# A minibinder for the YbjN domain-containing protein of Corynebacterium diphtheriae

Target sequence: MNKLTIAPTWNISTIEEILTDENLKFVRTDQCITTGFINQSITIQKMEHMVYMGSAWRATLALDEAAQLLAVCNEWNKTTLLPCVSFHEESDNLLHVTTQRSFDTSAGVSFNQLGAFTVSTIDSFVGVWNHFDSQFPHRVTWENQ

Starting binder: SNSEKKTPKEILEDLAEELKEFAEETEDEEEREGAKEAVKILEEGIKKGRDAVEVLLEIAKRYKKAKIVPNYLYFAYEEVMAALQ

Co-folded model of the target and the binder:
């Protein structure tokens, strides 16, 4: 199979092959792949004209930590090209921190393009959440046990 | 193993077997060394009857910067938490 060939369509199974080549475990449900690391979850989805990758940090913060979280998010976004982070409150009354990236596939895509995007995006998610672990050690139970 | 649910101990045993297989196949020296050390921690914890969550978190603390061990831990941790509900 020629991994350089740009094809007009692609299959989520190509992402499964990429993850397998990287020795990463994952679970597939329909057009969605879930994987992660101890400090984060990662979702990979095929959409109409793109591949989408989203990630959520495992730790959560109390509402009264919002100012500190905002400062950390703003400094990261100001000083780091990828990935951008944001946070929101959920129904549990906690602050959740997330990031995402996507790659436009409407003009076609090759195996190598999907591989490069997937691997570099996963590496960027590992980088940002390891940074957040270091900024909020009181919320990371596995850091200080 | 049985077709319904694994016990926390069985989850640790399966994780140790998976990491052993990874360590034998990988060409990445750092990832191989991390997997071997994780297996050692798992096997000692299983033998001593340590709490499964405690064992997994000990491994996580040592290997947060590597990729393969923290990825395998993600699934094992989720399985143990589900088994304890």
């Amino acid at each position: 199979m020629n991994k350089l060939t740009i094809a007009p369509t692609w299959n989520i199974s190509t992402i499964e092959e990429i993850l397998t080549d990287e020795n990463l475990k994952f679970v597939r449900t329909d057009q969605c792949i879930t994987t992660g690391f101890i400090n984060q979850s990662i979702t990979i989805q095929k959409m109409e004209h793109m591949v989408y990758m989203g990630s959520a940090w495992r730790a959560t913060l109390a509402l009264d930590e919002a100012a500190q979280l905002l400062a950390v998010c703003n400094e990261w976004n100001k000083t780091t090209l990828l990935p951008c982070v944001s946070f929101h409150e959920e129904s549990d009354n906690l602050l959740h921190v997330t990031t995402q990236r996507s790659f436009d596939t409407s003009a076609g895509v090759s195996f190598n393009q999907l591989g490069a995007f997937t691997v570099s995006t996963i590496d960027s998610f590992v980088g940002v959440w390891n940074h957040f672990d270091s900024q909020f050690p009181h919320r990371v139970t596995w850091e200080n046990q | 193993s049985n077709s319904e649910k694994k016990t926390p101990k069985e989850i640790l045993e399966d994780l140790a077997e998976e990491l052993k297989e990874f360590a034998e196949e990988t060409e990445d020296e750092e990832e191989r060394e991390g997997a071997k050390e994780a297996v050692k921690i798992l096997e000692e914890g299983i033998k001593k009857g340590r709490d499964a969550v405690e064992v997994l978190l000990e491994i996580a603390k040592r290997y947060k910067k590597a990729k393969i061990v923290p990825n395998y831990l993600y699934f094992a941790y989720e399985e143990v938490m589900a088994a304890l509900q």

All structures and binding outcomes here are computed, not measured.

## Helix 4 and the target's Thr35–Ile38 stretch

Does K64R+P70A+Y74F+F75V make the starting binder a weaker binder of the target?

Result: Yes, it is predicted to be weaker, so the starting design remains the incumbent, the best so far. Binder Phe75 lies against target Lys25, Phe26, Val27 and Thr35, whereas the smaller valine reaches only Lys25 and Phe26. Arg64 loses lysine's salt bridge to target Glu143, and Ala70 lacks proline's backbone hydrogen bond to target Ile38. Any of these losses could contribute.

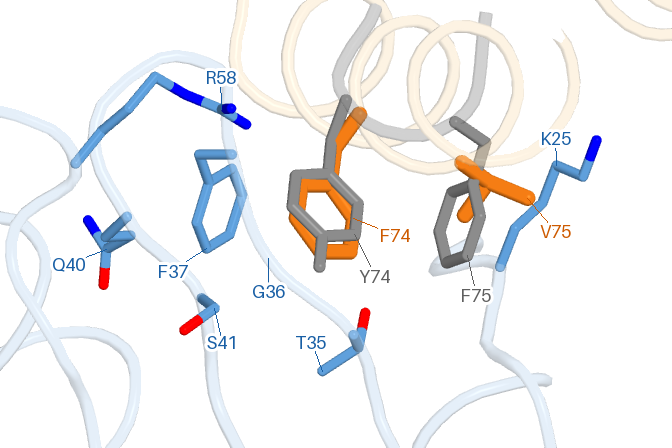
Y74F and F75V near target Lys25, Thr35 and Phe37, with old side chains gray, new ones orange and target residues blue. The close-ups each come from a single predicted structure, whose polar contacts are dashed; the description keeps to bonds found in a majority of the models.

After A60V+K64R+P70L+F75L, does the binder bind more or less avidly?

Result: Less avidly, the prediction says. Leucine at binder position 75 also misses target Val27 and Thr35, suggesting that a ring spans this patch better. Leu70 only grazes target Phe37 and Ile38, while Arg64 pairs with target Asp133 instead of Glu143.

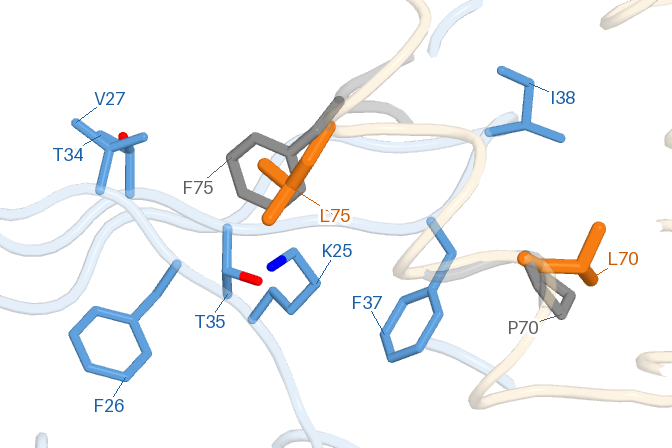
F75L and P70L beside target Lys25, Val27, Phe37 and Ile38.

True or false: P70V+Y74L strengthens binding.

Result: False; predicted binding gets weaker. Binder Val70 touches target Phe37 and Ile38 but lacks the hydrogen bond. Leu74 keeps target Gly36 and Phe37 while giving up Thr35 and Ser41, which the longer tyrosine reaches.

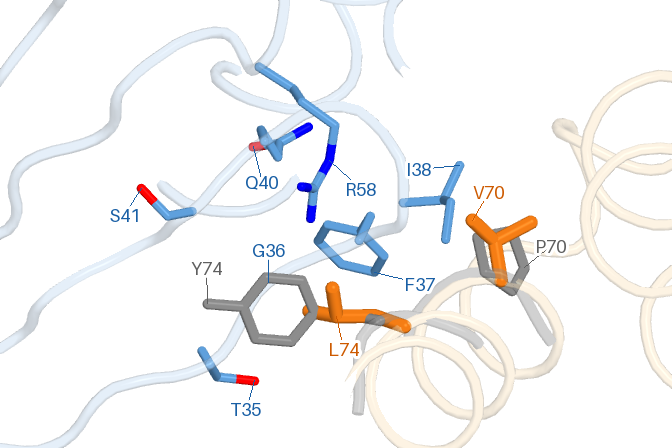
Y74L and P70V along target Thr35, Gly36, Phe37 and Ile38.

Does L15A+P70N confer improved recognition of the target?

Result: Yes, predicted recognition improves, and this candidate becomes the incumbent. Binder Asn70 rests against target Phe37 and Ile38 and hydrogen-bonds to the Ile38 backbone. A small amide plausibly suits an exposed backbone edge. Position 15 in helix 1 makes no lasting target contact, but it changes too, so the credit cannot be assigned.

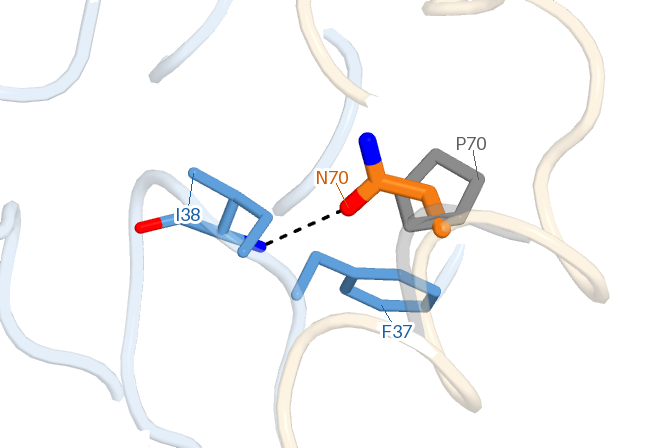
P70N next to target Phe37 and Ile38.

## The middle of helix 4

Does E18K+K61R+N71Y+L73E make the binder weaker?

Result: Yes, far weaker in the model, which finds no dependable way to dock it. In the incumbent, binder Asn71 hydrogen-bonds to target Thr35 and the backbone of Lys25 and Gly36, an arrangement tyrosine is unlikely to copy. The candidate also reverses the charge facing target Lys25 and puts an acid where Leu73 meets target Ile38.

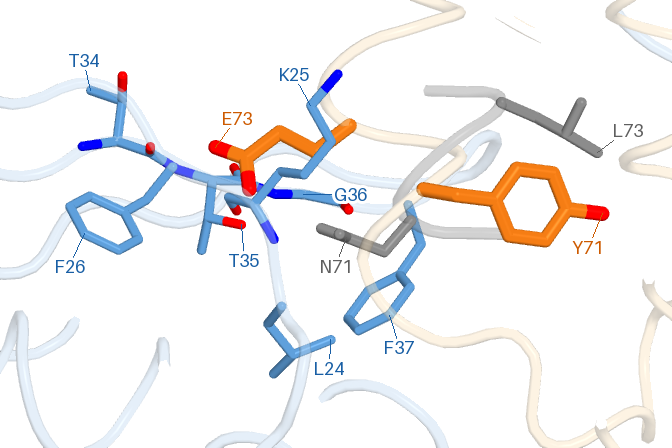
N71Y and L73E, laid onto the earlier design's pose, near target Leu24, Lys25, Thr35 and Gly36.

After E18D+K61D+I68Y+N71L, is binding more or less avid?

Result: Far less avid, by prediction, again with no trustworthy placement. Leucine resembles binder Asn71 in size but cannot make its side-chain hydrogen bonds. Asp61 also replaces a lysine paired with target Glu143, so Asn71 is only one suspect.

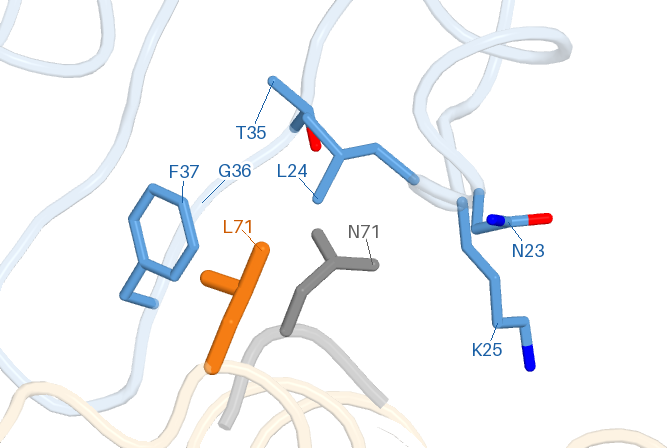
N71L, laid onto the earlier design's pose, near target Lys25, Thr35 and Gly36.

True or false: Y74F+Y77W strengthens binding.

Result: False; computed binding weakens. Binder Phe74 keeps tyrosine's contacts and adds target Ser41, while Trp77 still meets target Ile38 and Arg58. Binder Leu57 leaves target Ile38, but the contacts offer little explanation.

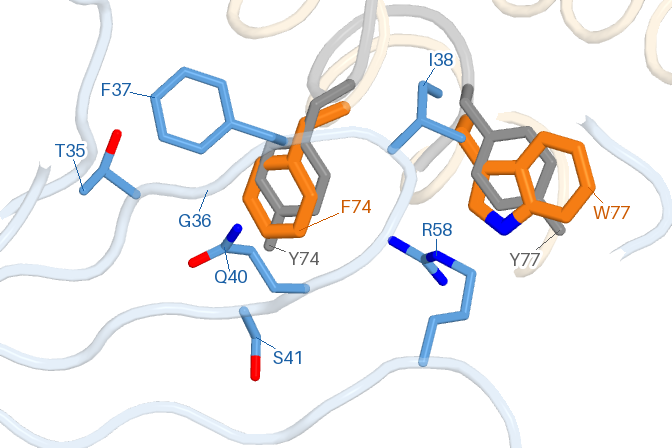
Y74F and Y77W near target Phe37, Ile38, Ser41 and Arg58.

Does Y74E+F75W improve recognition?

Result: No, predicted recognition worsens sharply. Binder Glu74 gains a salt bridge to target Arg58, but binder Tyr77 loses its contact with that arginine, and neither new side chain reaches target Thr35. An acid beside target Phe37 and Ile38 may be costly despite the bridge.

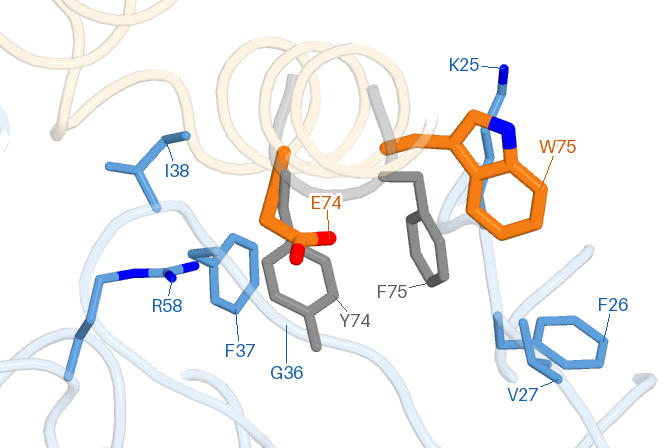
Y74E and F75W with target Lys25, Val27, Phe37 and Arg58.

Does L73E+Y74F weaken the binder?

Result: Yes, greatly, according to the model, and the binder settles differently. Glu73 gives up leucine's contact with target Ile38, and Phe74 no longer reaches target Thr35. Y74F appeared in milder setbacks earlier, which points toward the charge at 73 without proving it.

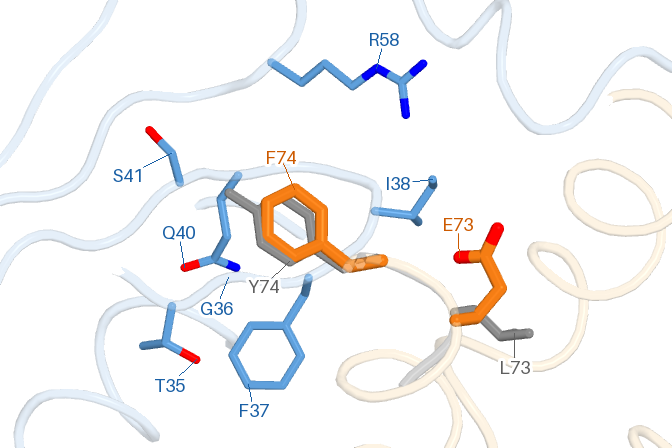
Y74F and L73E near target Gly36, Phe37 and Ile38.

## The loop and the flanks of the interface

After A60L+K64N+Y74K+E78D, does the binder bind more or less avidly?

Result: Apparently neither; predicted binding is about the same, and the incumbent stays. Binder Asn64 drops lysine's contacts with target Asn130 and Asp133, while Leu60 keeps target Ile38 and Asp78 still pairs with target Arg58. Lys74 lies along target Gly36, Phe37 and Ile38, perhaps using its hydrocarbon stem in place of a ring. Binder Leu73 loses touch with target Ile38 without evident cost.

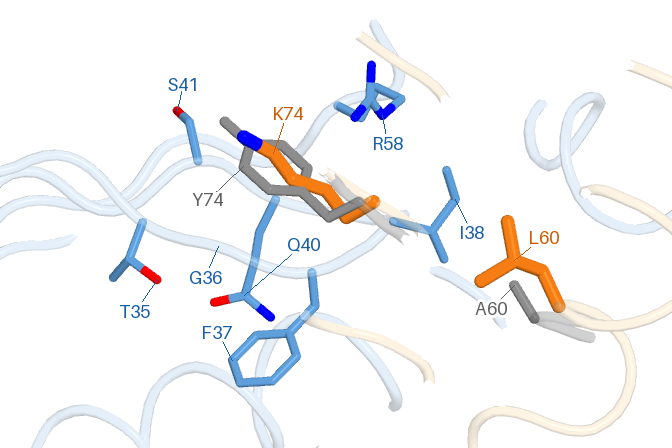
Y74K and A60L near target Gly36, Phe37 and Ile38.

True or false: K64E+L73G strengthens binding.

Result: False; predicted binding gets much weaker. Binder Glu64 loses the bridge to target Asp133 and sits near target Glu143, where like charges should repel. Gly73 has no side chain to offer target Ile38 and may also loosen helix 4.

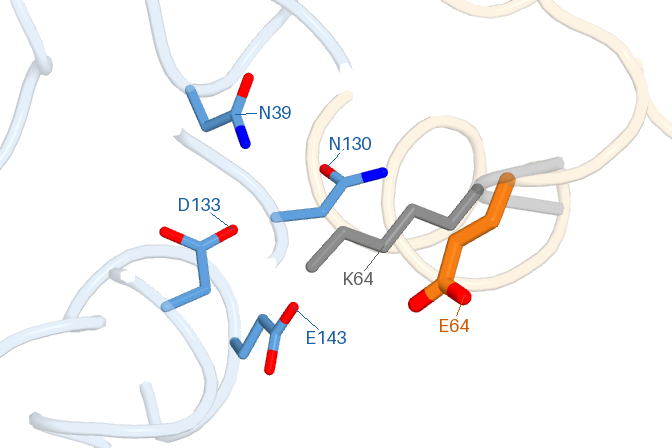
K64E among target Asn130, Asp133 and Glu143.

Does E18K+Y72K+L73I+Y77L improve recognition?

Result: No, modelled recognition is far worse, and the binder is repositioned. Binder Glu18 and Tyr72 both engage target Lys25, whereas the lysines replacing them, which share its charge, do not. Ile73 misses target Ile38, and Leu77 leaves target Ile38 and Arg58 for Ala116.

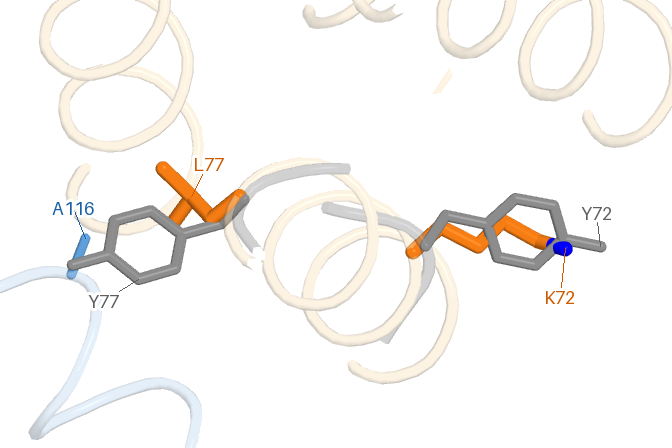
Y77L and Y72K, with the old binder laid onto the new pose, and target Ala116.

Does Y72A+E78D make the binder weaker?

Result: Yes, weaker by prediction. Binder Ala72 only brushes target Lys25, which tyrosine lay against. The shorter Asp78 loses the bridge to target Arg58. It held that bridge in an earlier candidate, so its reach seems to depend on its surroundings.

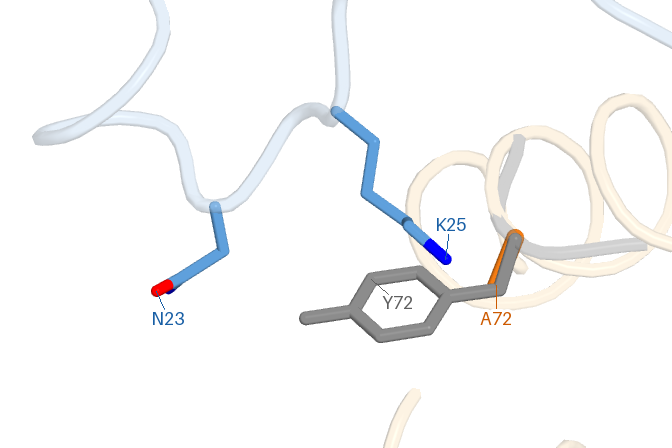
Y72A beside target Asn23 and Lys25.

## The scaffold and the contact face

After E37L+K40R+Y63V+M81E, is binding more or less avid?

Result: More avid, the model suggests, and this candidate becomes the incumbent. None of these binder positions holds a lasting target contact, before or after. Elsewhere, binder Lys64 regains target Glu143, Lys61 meets target Trp142 and Tyr74 recovers target Ser41, although other contacts lapse. The swaps may adjust how the helices sit, but the contacts do not settle the cause.

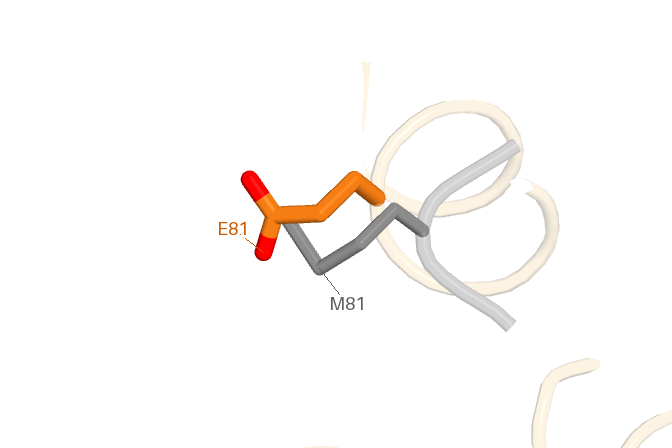
M81E, with no target residue close enough to be drawn.

True or false: A15L+R40K+V63Y+N70P strengthens binding.

Result: False; predicted binding weakens. All these swaps restore starting residues. Only binder position 70 touches the target, where proline keeps Phe37 and a backbone hydrogen bond but loses asparagine's snug contact with Ile38. That fits a preference for Asn70, though the other reversions may matter as much.

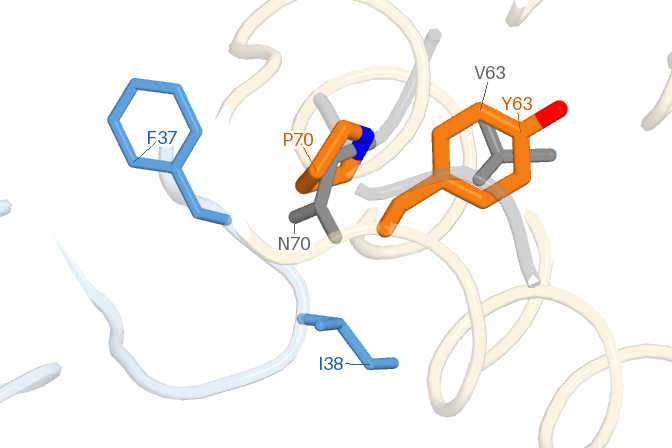
N70P and V63Y, shown with target Phe37 and Ile38.

Does K61A+L73N improve recognition?

Result: No, predicted recognition falls steeply, and the binder adopts a different position. Ala61 trades lysine's contacts with target Trp142 and Glu143 for Thr34. Polar Asn73 does not hold target Ile38, and the unchanged Asn70 loses target Phe37 and Ile38, hydrogen bond included.

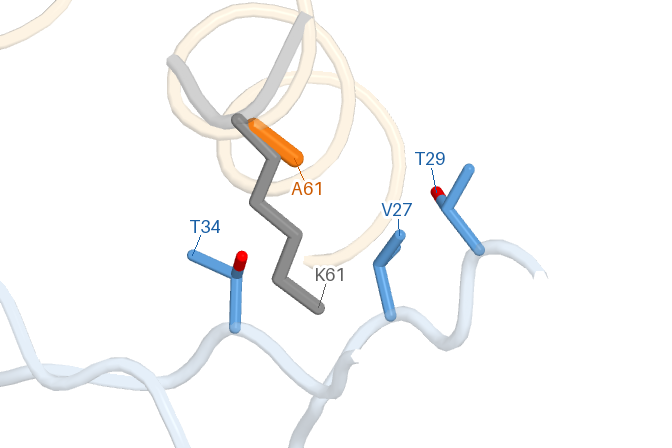
K61A, with the old binder laid onto the new pose, near target Val27, Thr29 and Thr34.

Does K67N+Y72H+F75W+Y77W make the binder weaker?

Result: Yes, it is computed to be weaker. Binder His72 and Trp75 add hydrogen bonds to the backbone of target Asn23 and Lys25, respectively. However, Asn67 loses lysine's salt bridge to target Asp123 and only skims target Phe37, while Trp77 loses target Arg58. These losses may outweigh the new bonds.

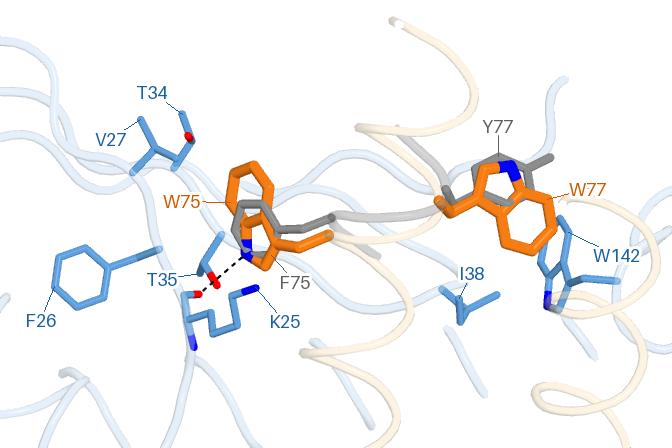
F75W and Y77W near target Lys25, Val27, Thr35 and Ile38.

## The whole interface

The best design overall carries L15A+P70N and E37L+K40R+Y63V+M81E. It is predicted to bind far better than the start, with a confidently modelled interface.

Final binder: SNSEKKTPKEILEDAAEELKEFAEETEDEEEREGAKLAVRILEEGIKKGRDAVEVLLEIAKRVKKAKIVNNYLYFAYEEVEAALQ

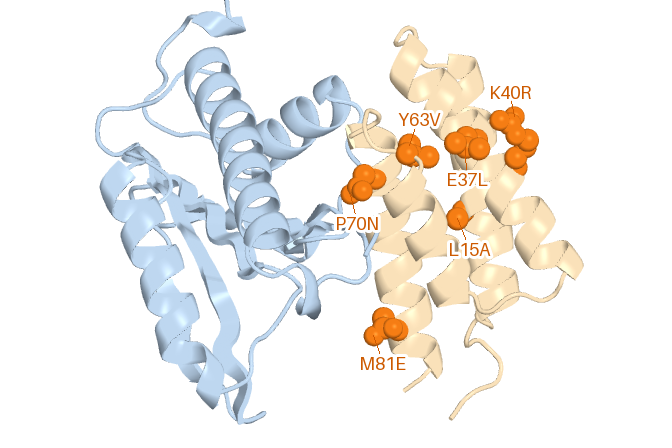
The final complex, with the target pale blue, the binder pale orange and side chains that differ from the start as orange spheres.

What does this target want from a binder? Because the swaps came in groups, each preference is an inference. The predictions favor a helix laid along target Lys25–Val27 and Thr35–Ile38, with small amides at binder positions 70 and 71 to hydrogen-bond with the target backbone. They favor Phe75 across target Lys25–Val27 and Thr35, Tyr72 against target Lys25, and Tyr77 against target Ile38 and Arg58. Tyr74 covers target Thr35–Phe37, although lysine can be tolerated there. Leucine is favored at 73, beside target Ile38. Every candidate replacing it, even with isoleucine, fares far worse, perhaps partly because it supports the binder's own fold.

Around this core, the predictions favor complementary charges: binder Glu18 for target Lys25, Glu78 for target Arg58, Lys67 for target Asp123, and Lys61 and Lys64 near target Glu143, though the charge at 64 can be spared. They argue against acids at 61, 64, 73 and 74, lysine at 18, bulky or oily replacements for Asn71, and either smaller aliphatic side chains or tryptophan at 75 and 77. They also favor exploring the scaffold, since positions that do not touch the target can still improve modelled binding.